# Mutating an antibody Fv against a Deinococcus FlgD Ig-like domain-containing protein

The target was a FlgD Ig-like domain-containing protein from Deinococcus.

Target sequence (residues cited without a prefix): MRRAALLFPLLLSGAPSHAPVQLFLPGALTATQPRVTLRVKGLETPGRSLTTGLCQVRYTVFDRQGRALIGYPNRSTLCAEVGLGMNTVRGTWGAFTLDLSPVRAAKLPAGTYLMTAHIQAQDWGNRLTLVSNTAALRVP

Starting Fv (heavy chain H: and light chain L:, each numbered sequentially): VH: QVQLVQSGAEVKKPGSSVKVSCKASGGTFSPATIHWVRQAPGQGLEWIGRIATVLDSTNYNQKFKGRATITADKSTSTAYMELSSLRSEDTAVYYCAREDLAWMYGFEYWGQGTLVTVSS VL: QIQLTQSPSSLSASVGDRVTITCSASSSGNRLYWYQQKPGKAPKAWIYYTSNLQSGVPSRFSGSGSGTDYTLTISSLQPEDFATYYCQQSGPSEDTFGGGTKVEIK

All structures and effects on binding described here were computed rather than measured, so they may be mistaken.

## 1. H:Leu101→Ile

In CDR-H3, H:Leu101 rested against Thr60 and Phe62 on a target strand. Replacing it with isoleucine left predicted affinity about the same.

Isoleucine kept both contacts, and its backbone formed a hydrogen bond to Thr60. Elsewhere, L:Ser90 gained a hydrogen bond to Arg67, while H:Arg50 came close to that same positive residue. The new bonds and the repulsion may have offset each other. The starting Fv remained the working design.

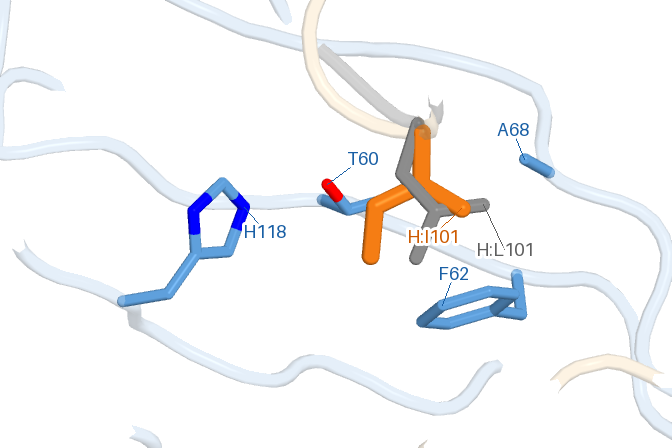
H:Leu101→Ile near Thr60, Phe62, Ala68 and His118, with the old side chain gray, the new one orange and target residues blue. Only one of the repeated predictions is pictured each time, with dashes for its possible hydrogen bonds; some don't hold up in repeat predictions, and the text doesn't count them.

## 2. H:Leu55→Met

This mutant put methionine in place of H:Leu55, which lay against Phe62 and Thr134 from CDR-H2. The mutation was predicted to impair binding severely and was dropped.

No reliable bound arrangement emerged, so there were no new contacts to inspect. Both side chains are hydrophobic, which suggests that shape mattered: branched leucine may have fitted beside Phe62 better than the longer, more flexible methionine.

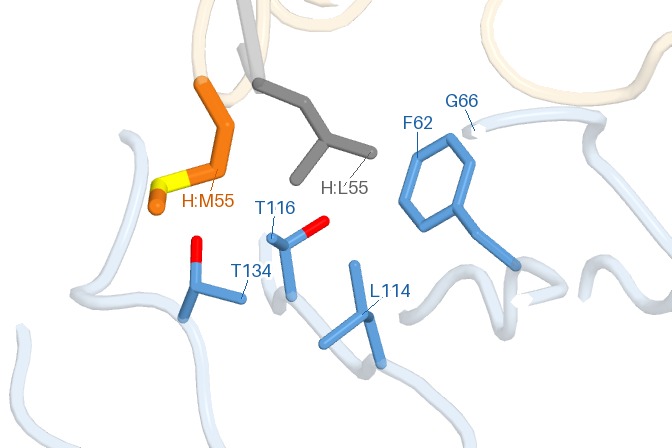
H:Leu55→Met overlaid on the working design's pose, near Phe62, Leu114 and Thr134.

## 3. H:Leu55→Arg and L:Tyr48→Val

The leucine beside Phe62 and Thr134 became arginine, and the framework residue L:Tyr48, which had no consistent target contact, became valine. Predicted affinity fell sharply, and neither mutation was kept.

The Fv could not be placed on the target with confidence. Putting a charge against Phe62 was plausibly costly, although the loss of a framework aromatic could also have disturbed the antibody itself.

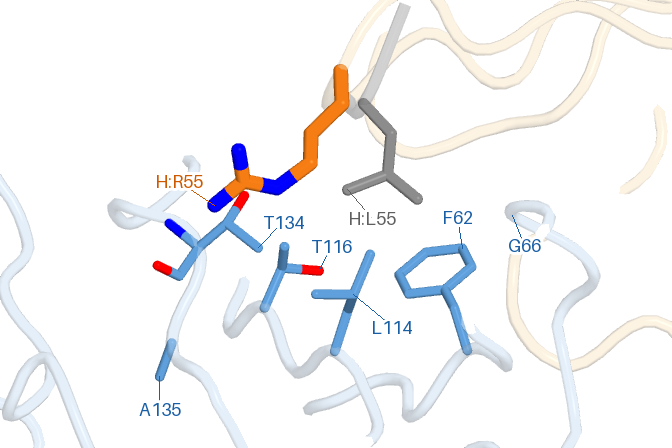
H:Leu55→Arg overlaid on the working design's pose, near Phe62, Leu114 and Thr134.

## 4. L:Pro92→Trp

L:Pro92 in CDR-L3 leaned on Arg67 in a target loop. With tryptophan there, the modelled interaction got much weaker, so proline stayed.

The mutant gave no dependable complex. The large indole ring may simply have needed more room than this loop allowed.

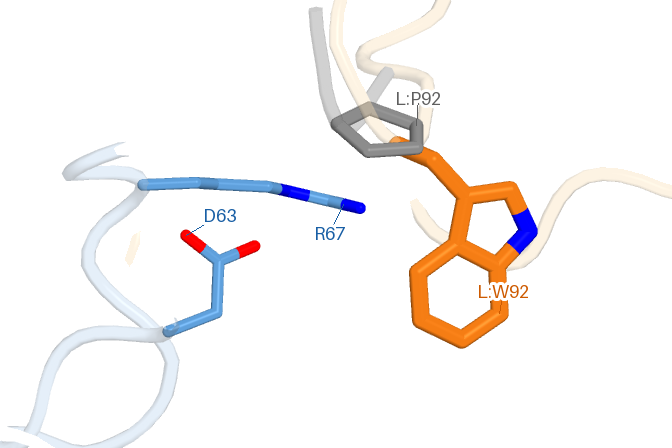
L:Pro92→Trp beside Asp63 and Arg67.

## 5. H:Thr28→Asp and H:Val54→Lys

Both mutations introduced charge. H:Thr28 in CDR-H1 had only grazed Thr129, whereas H:Val54 in CDR-H2 sat against Phe62 and Val131. The pair was predicted to diminish binding greatly and was set aside.

The binding geometry was too uncertain to interpret. Lysine seems the likelier cause, because it brought a long, charged side chain to a nonpolar surface, but neither mutation was tested alone.

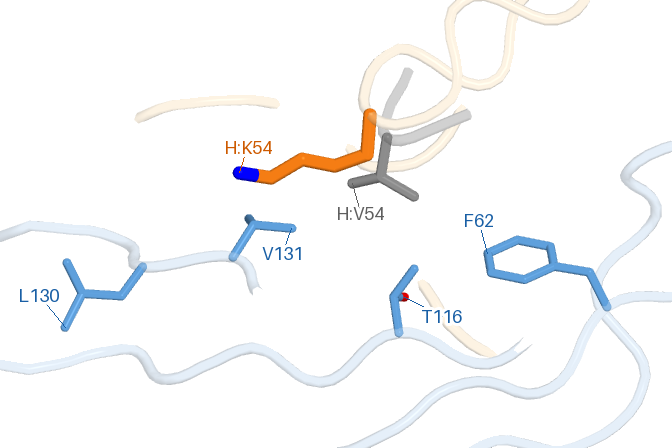
H:Val54→Lys overlaid on the working design's pose, near Phe62, Thr116 and Val131.

## 6. H:Ser57→Ile

H:Ser57 in CDR-H2 made a hydrogen bond to the backbone of Gln65. When it became isoleucine, predicted affinity rose substantially, and this mutant became the working design.

Isoleucine gave up the hydrogen bond and settled against Gly66, while H:Thr28 gained firmer contact with Thr129. Glycine has no side chain, leaving its backbone open to close packing. Covering that surface was probably worth more than a hydrogen bond that water could also supply.

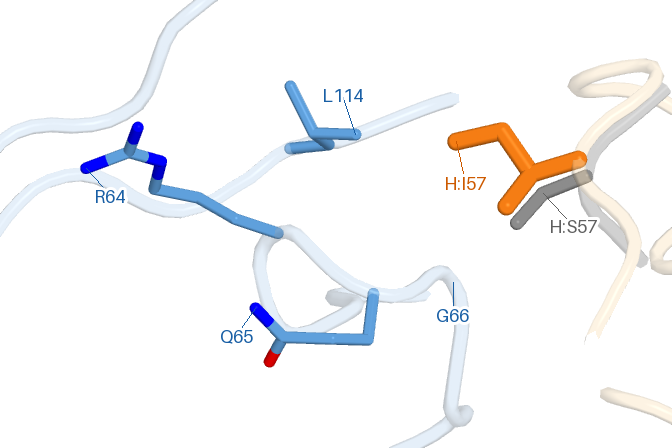
H:Ser57→Ile beside Arg64, Gln65, Gly66 and Leu114.

## 7. H:Pro31→Ala and L:Arg31→Asp

H:Pro31 in CDR-H1 touched His118 and Thr129. L:Arg31 in CDR-L1 hydrogen-bonded to the backbone of Ala68, though it lay near the similarly charged Arg67. Together, the mutations made the modelled interaction far weaker, and both were discarded.

No convincing bound structure was obtained. Aspartate might look like a good neighbour for Arg67, but it lacks arginine's reach and its ability to donate hydrogen bonds. Removing proline could also have cost packing and loop rigidity, and the two effects could not be separated.

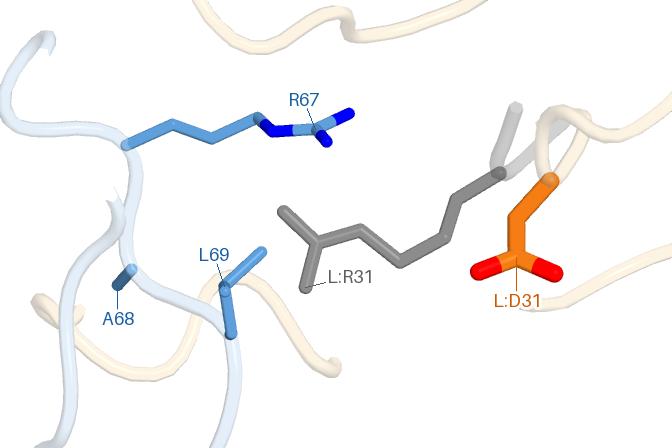
L:Arg31→Asp overlaid on the working design's pose, near Arg67, Ala68 and Leu69.

## 8. H:Ser30→Gln and H:Trp103→Tyr

H:Ser30 in CDR-H1 skimmed Thr129 and Val131, and H:Trp103 in CDR-H3 lay across Arg58, Asn74 and Arg75. The double mutant was predicted to bind about as well as the working design, which was retained.

Glutamine only brushed Thr129, and H:Pro31 lost its packing there. Tyrosine still lay against Asn74 and Arg75 and now hydrogen-bonded to Arg58. The full bulk of tryptophan therefore appeared dispensable.

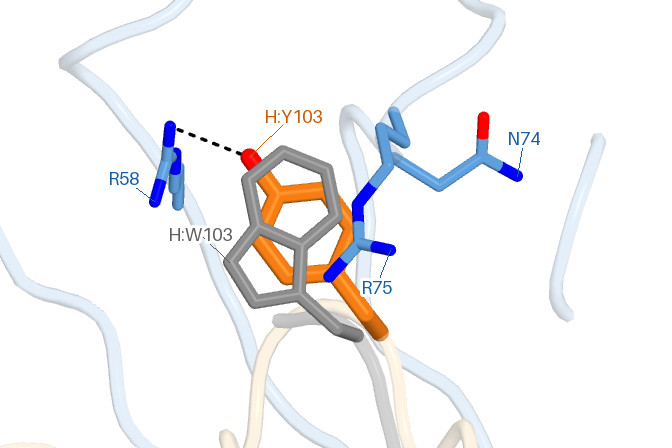
H:Trp103→Tyr beside Arg58, Asn74 and Arg75.

## 9. H:Ala102→Phe and H:Trp103→Asp

These mutations altered neighbours in CDR-H3, where H:Ala102 touched Arg58 and H:Trp103 covered Arg58, Asn74 and Arg75. The combination was predicted to improve binding, and both joined H:Ile57 in the working design.

Phenylalanine reached Gly71 and His118 as well as Arg58. Aspartate lay against Arg75, forming a salt bridge with its side chain and a hydrogen bond with its backbone. H:Val54 also gained contact with His118. Fuller packing and complementary charge could both have helped, so the credit belongs to the pair.

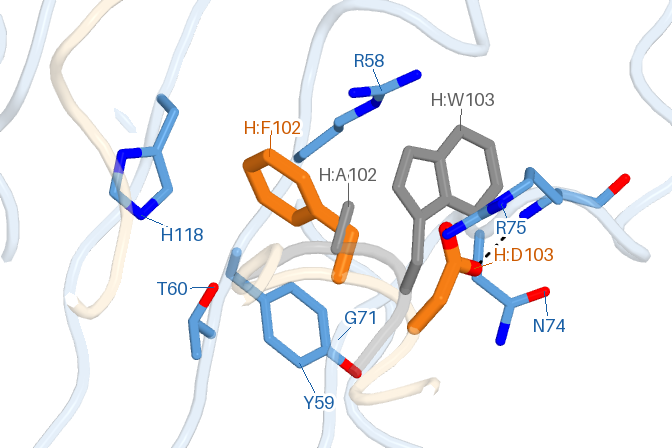
H:Ala102→Phe and H:Trp103→Asp among Arg58, Gly71, Asn74, Arg75 and His118.

## 10. H:Ile57→Gln and L:Arg31→Thr

H:Ile57 covered Gly66, and L:Arg31 still bonded to the Ala68 backbone close to Arg67. Replacing them with glutamine and threonine made predicted affinity fall steeply, so neither went forward.

Glutamine traded the Gly66 packing for a hydrogen bond to the Arg64 backbone, threonine made no lasting contact, and H:Val54 lost His118. Relieving the repulsion near Arg67 apparently did not repay these losses. The result fitted a preference for nonpolar packing at H:57 and a long donor at L:31, without isolating either.

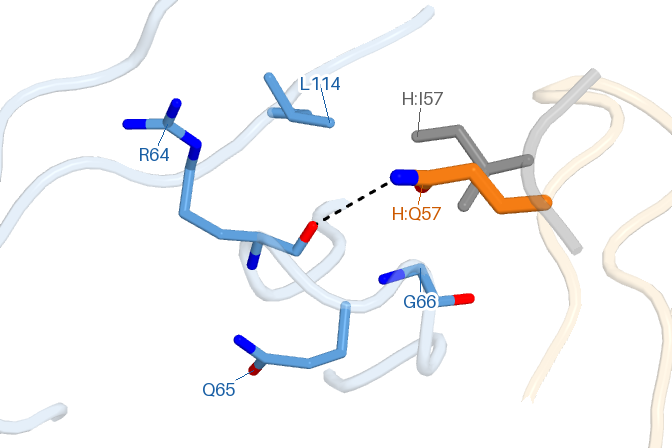
H:Ile57→Gln beside Arg64, Gln65, Gly66 and Leu114.

## 11. H:Met104→Asp

H:Met104 in CDR-H3 nestled against Ala68, Leu69 and Ile70. Aspartate in its place was predicted to impair binding heavily, and methionine was kept.

The new side chain found no stable partner, and the backbone hydrogen bonds from H:Leu101 to Thr60 and from L:Ser90 to Arg67 disappeared. A short carboxylate is costly to strip of water and offers little to a hydrophobic patch. Losing this anchor probably loosened the surrounding interface too.

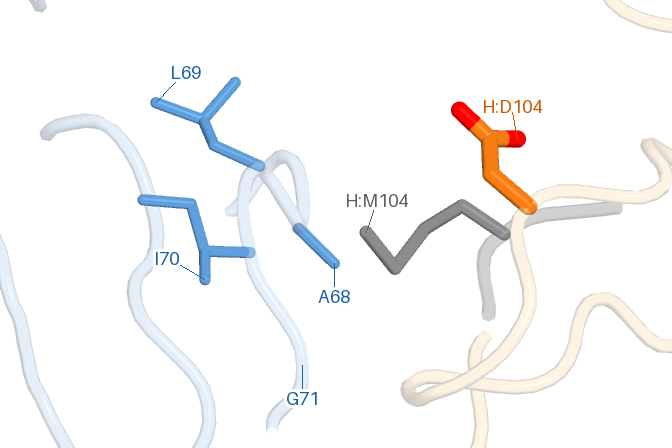
H:Met104→Asp beside Ala68, Leu69, Ile70 and Gly71.

## 12. H:Phe102→Asn

The ring of H:Phe102 contacted Arg58, Gly71 and His118. Exchanging it for asparagine's amide hardly changed the strength of the modelled interaction, and phenylalanine stayed in the working design.

Asparagine still touched Arg58 and Gly71 and made hydrogen bonds to Thr60, His118 and the Pro73 backbone. Meanwhile, H:Val54 lost His118 and H:Leu101 lost its backbone bond to Thr60. This partly polar site seemed to accept well-placed hydrogen bonds in exchange for aromatic packing.

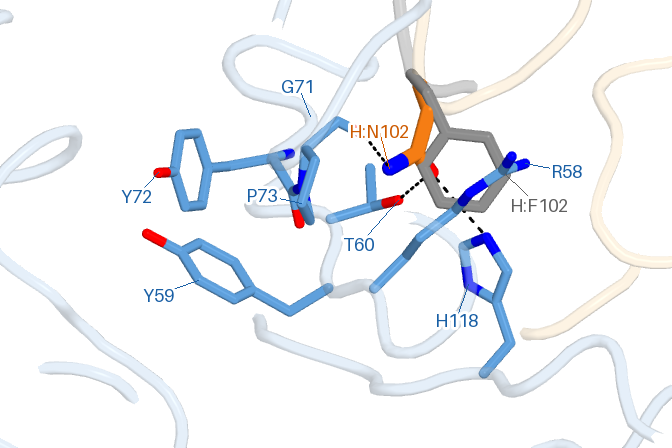
H:Phe102→Asn among Arg58, Thr60, Gly71, Pro73 and His118.

## 13. L:Gly91→Ser

L:Gly91 in CDR-L3 made only glancing contact with Arg67. Predicted affinity held roughly steady with serine, which was not adopted.

Serine was just as peripheral. L:Pro92 gained contact with Gln65 while H:Asn59 lost its hydrogen bond to that residue's backbone, perhaps an even trade.

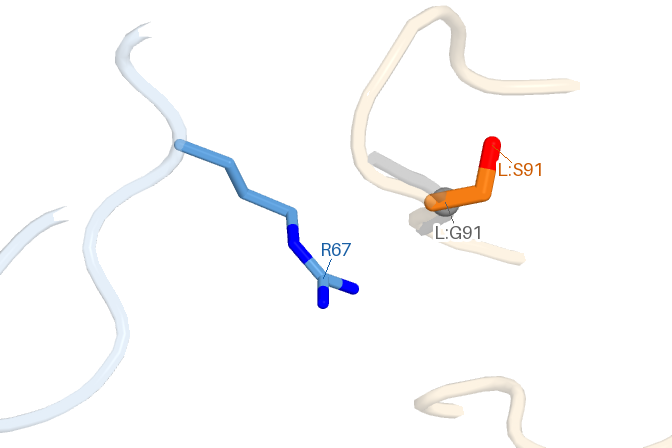
L:Gly91→Ser beside Arg67.

## 14. L:Pro92→Gly

Here glycine replaced the proline that leaned on Arg67. The mutation had little predicted effect on binding, leaving the working design unchanged.

Glycine lightly touched Asp63, Gln65 and Arg67, and H:Arg50 no longer rested against Arg67. Read alongside the tryptophan mutant, this suggested that staying small mattered more at L:92 than proline's packing or rigidity.

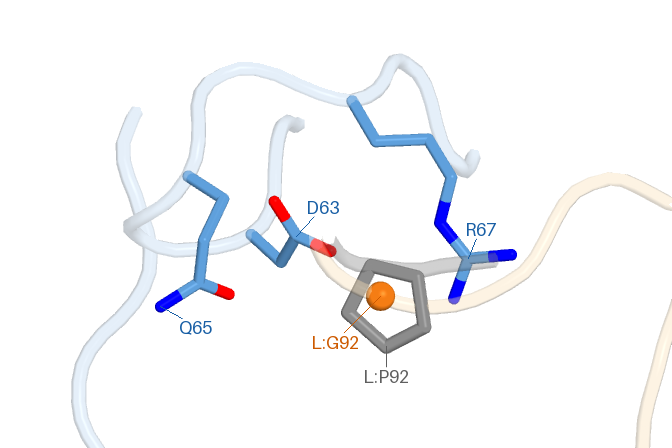
L:Pro92→Gly beside Asp63, Gln65 and Arg67.

## 15. H:Tyr105→Lys and L:Ser90→Arg

H:Tyr105 in CDR-H3 lay against Arg75, and the backbone of L:Ser90 in CDR-L3 hydrogen-bonded to Arg67. With lysine and arginine at these positions, the modelled interaction became much weaker, and the mutant was dropped.

Lysine placed its positive charge near Arg75, while the new arginine only grazed Arg67 and Ala68, without the former hydrogen bond. The H:Val54 contact with His118 and the H:Leu101 bond to Thr60 also went. Extra positive charge probably suited this arginine-rich surface poorly, though either mutation could have dominated.

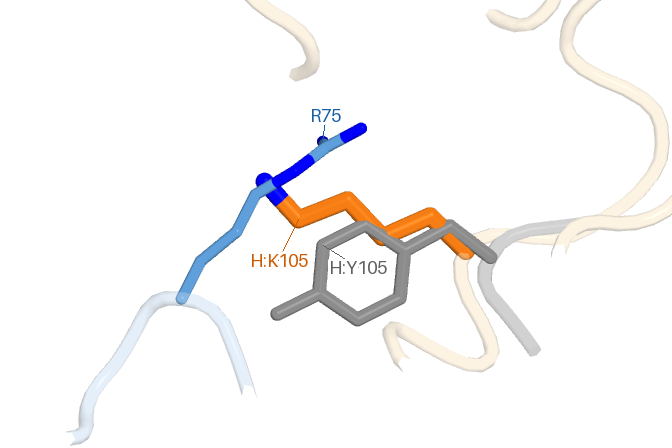
H:Tyr105→Lys beside Arg75.

## 16. H:Leu101→Ile

The mutation from mutant 1 was now made alongside H:Ile57, H:Phe102 and H:Asp103. In this setting, H:Leu101 touched Thr60 and Phe62 and already had a backbone hydrogen bond to Thr60. Isoleucine was predicted to boost binding and entered the working design.

It preserved those interactions and added contact with Ala68, while H:Val54 exchanged Phe62 for Thr116. The altered neighbours may have positioned CDR-H3 so that isoleucine, which branches closer to the backbone, fitted more snugly. A mutation that is neutral in one background can matter in another.

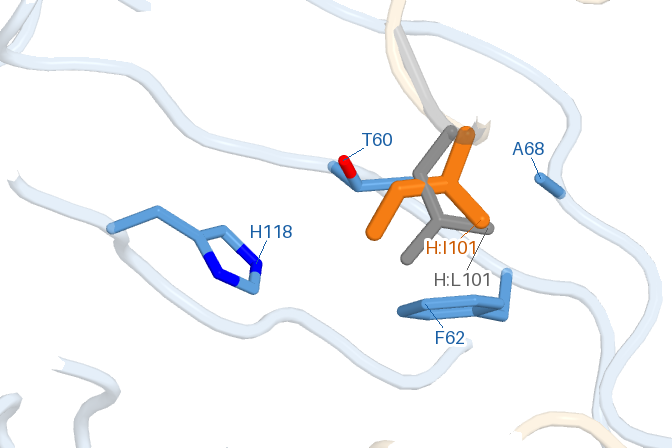
H:Leu101→Ile beside Thr60, Phe62, Ala68 and His118.

## The resulting design

The best design overall carried H:Ser57→Ile, H:Leu101→Ile, H:Ala102→Phe and H:Trp103→Asp. Its predicted binding was far better than that of the starting Fv, and its interface was modelled with confidence.

Its sequence was: VH: QVQLVQSGAEVKKPGSSVKVSCKASGGTFSPATIHWVRQAPGQGLEWIGRIATVLDITNYNQKFKGRATITADKSTSTAYMELSSLRSEDTAVYYCAREDIFDMYGFEYWGQGTLVTVSS VL: QIQLTQSPSSLSASVGDRVTITCSASSSGNRLYWYQQKPGKAPKAWIYYTSNLQSGVPSRFSGSGSGTDYTLTISSLQPEDFATYYCQQSGPSEDTFGGGTKVEIK

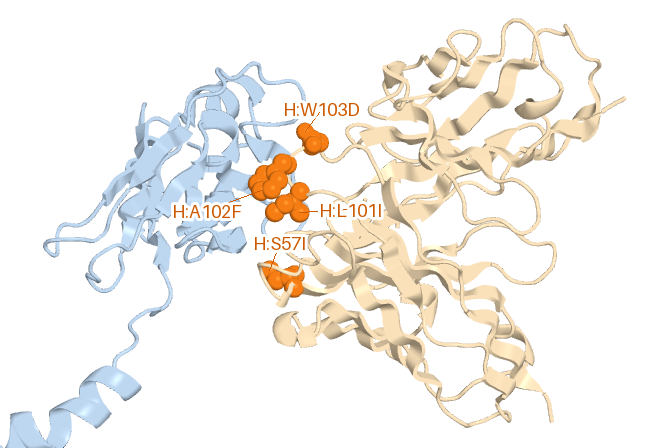
The whole complex, with the target pale blue, the Fv pale orange and side chains that differ from the start as orange spheres.

## What this target wants from a binder

The predictions favored a hydrophobic core built from CDR-H2 and CDR-H3. Branched side chains suited the target's strands and nearby loops: H:Ile101 on Thr60, Phe62 and Ala68; H:Leu55 on Phe62 and Thr134; H:Val54 on Thr116, His118 and Val131; and H:Ile57 on Gly66. H:Met104 supplied nonpolar reach to Ala68, Leu69 and Ile70. At H:102, either phenylalanine or asparagine could span Arg58 and His118.

Around that core, the predictions favored acidic partners for Arg75, which formed salt bridges with H:Asp103 and H:Glu108 and lay against H:Tyr105. They also appeared to favor keeping L:Arg31 bonded to the Ala68 backbone, despite nearby Arg67.

They disfavored methionine at H:55, aspartate at H:104 and bulk at L:92, whereas small residues were tolerated at L:91 and L:92. On the less certain evidence of double mutants, they also argued against adding positive charge at H:54, H:55, H:105 or L:90, where it would face nonpolar surface or the target's own arginines.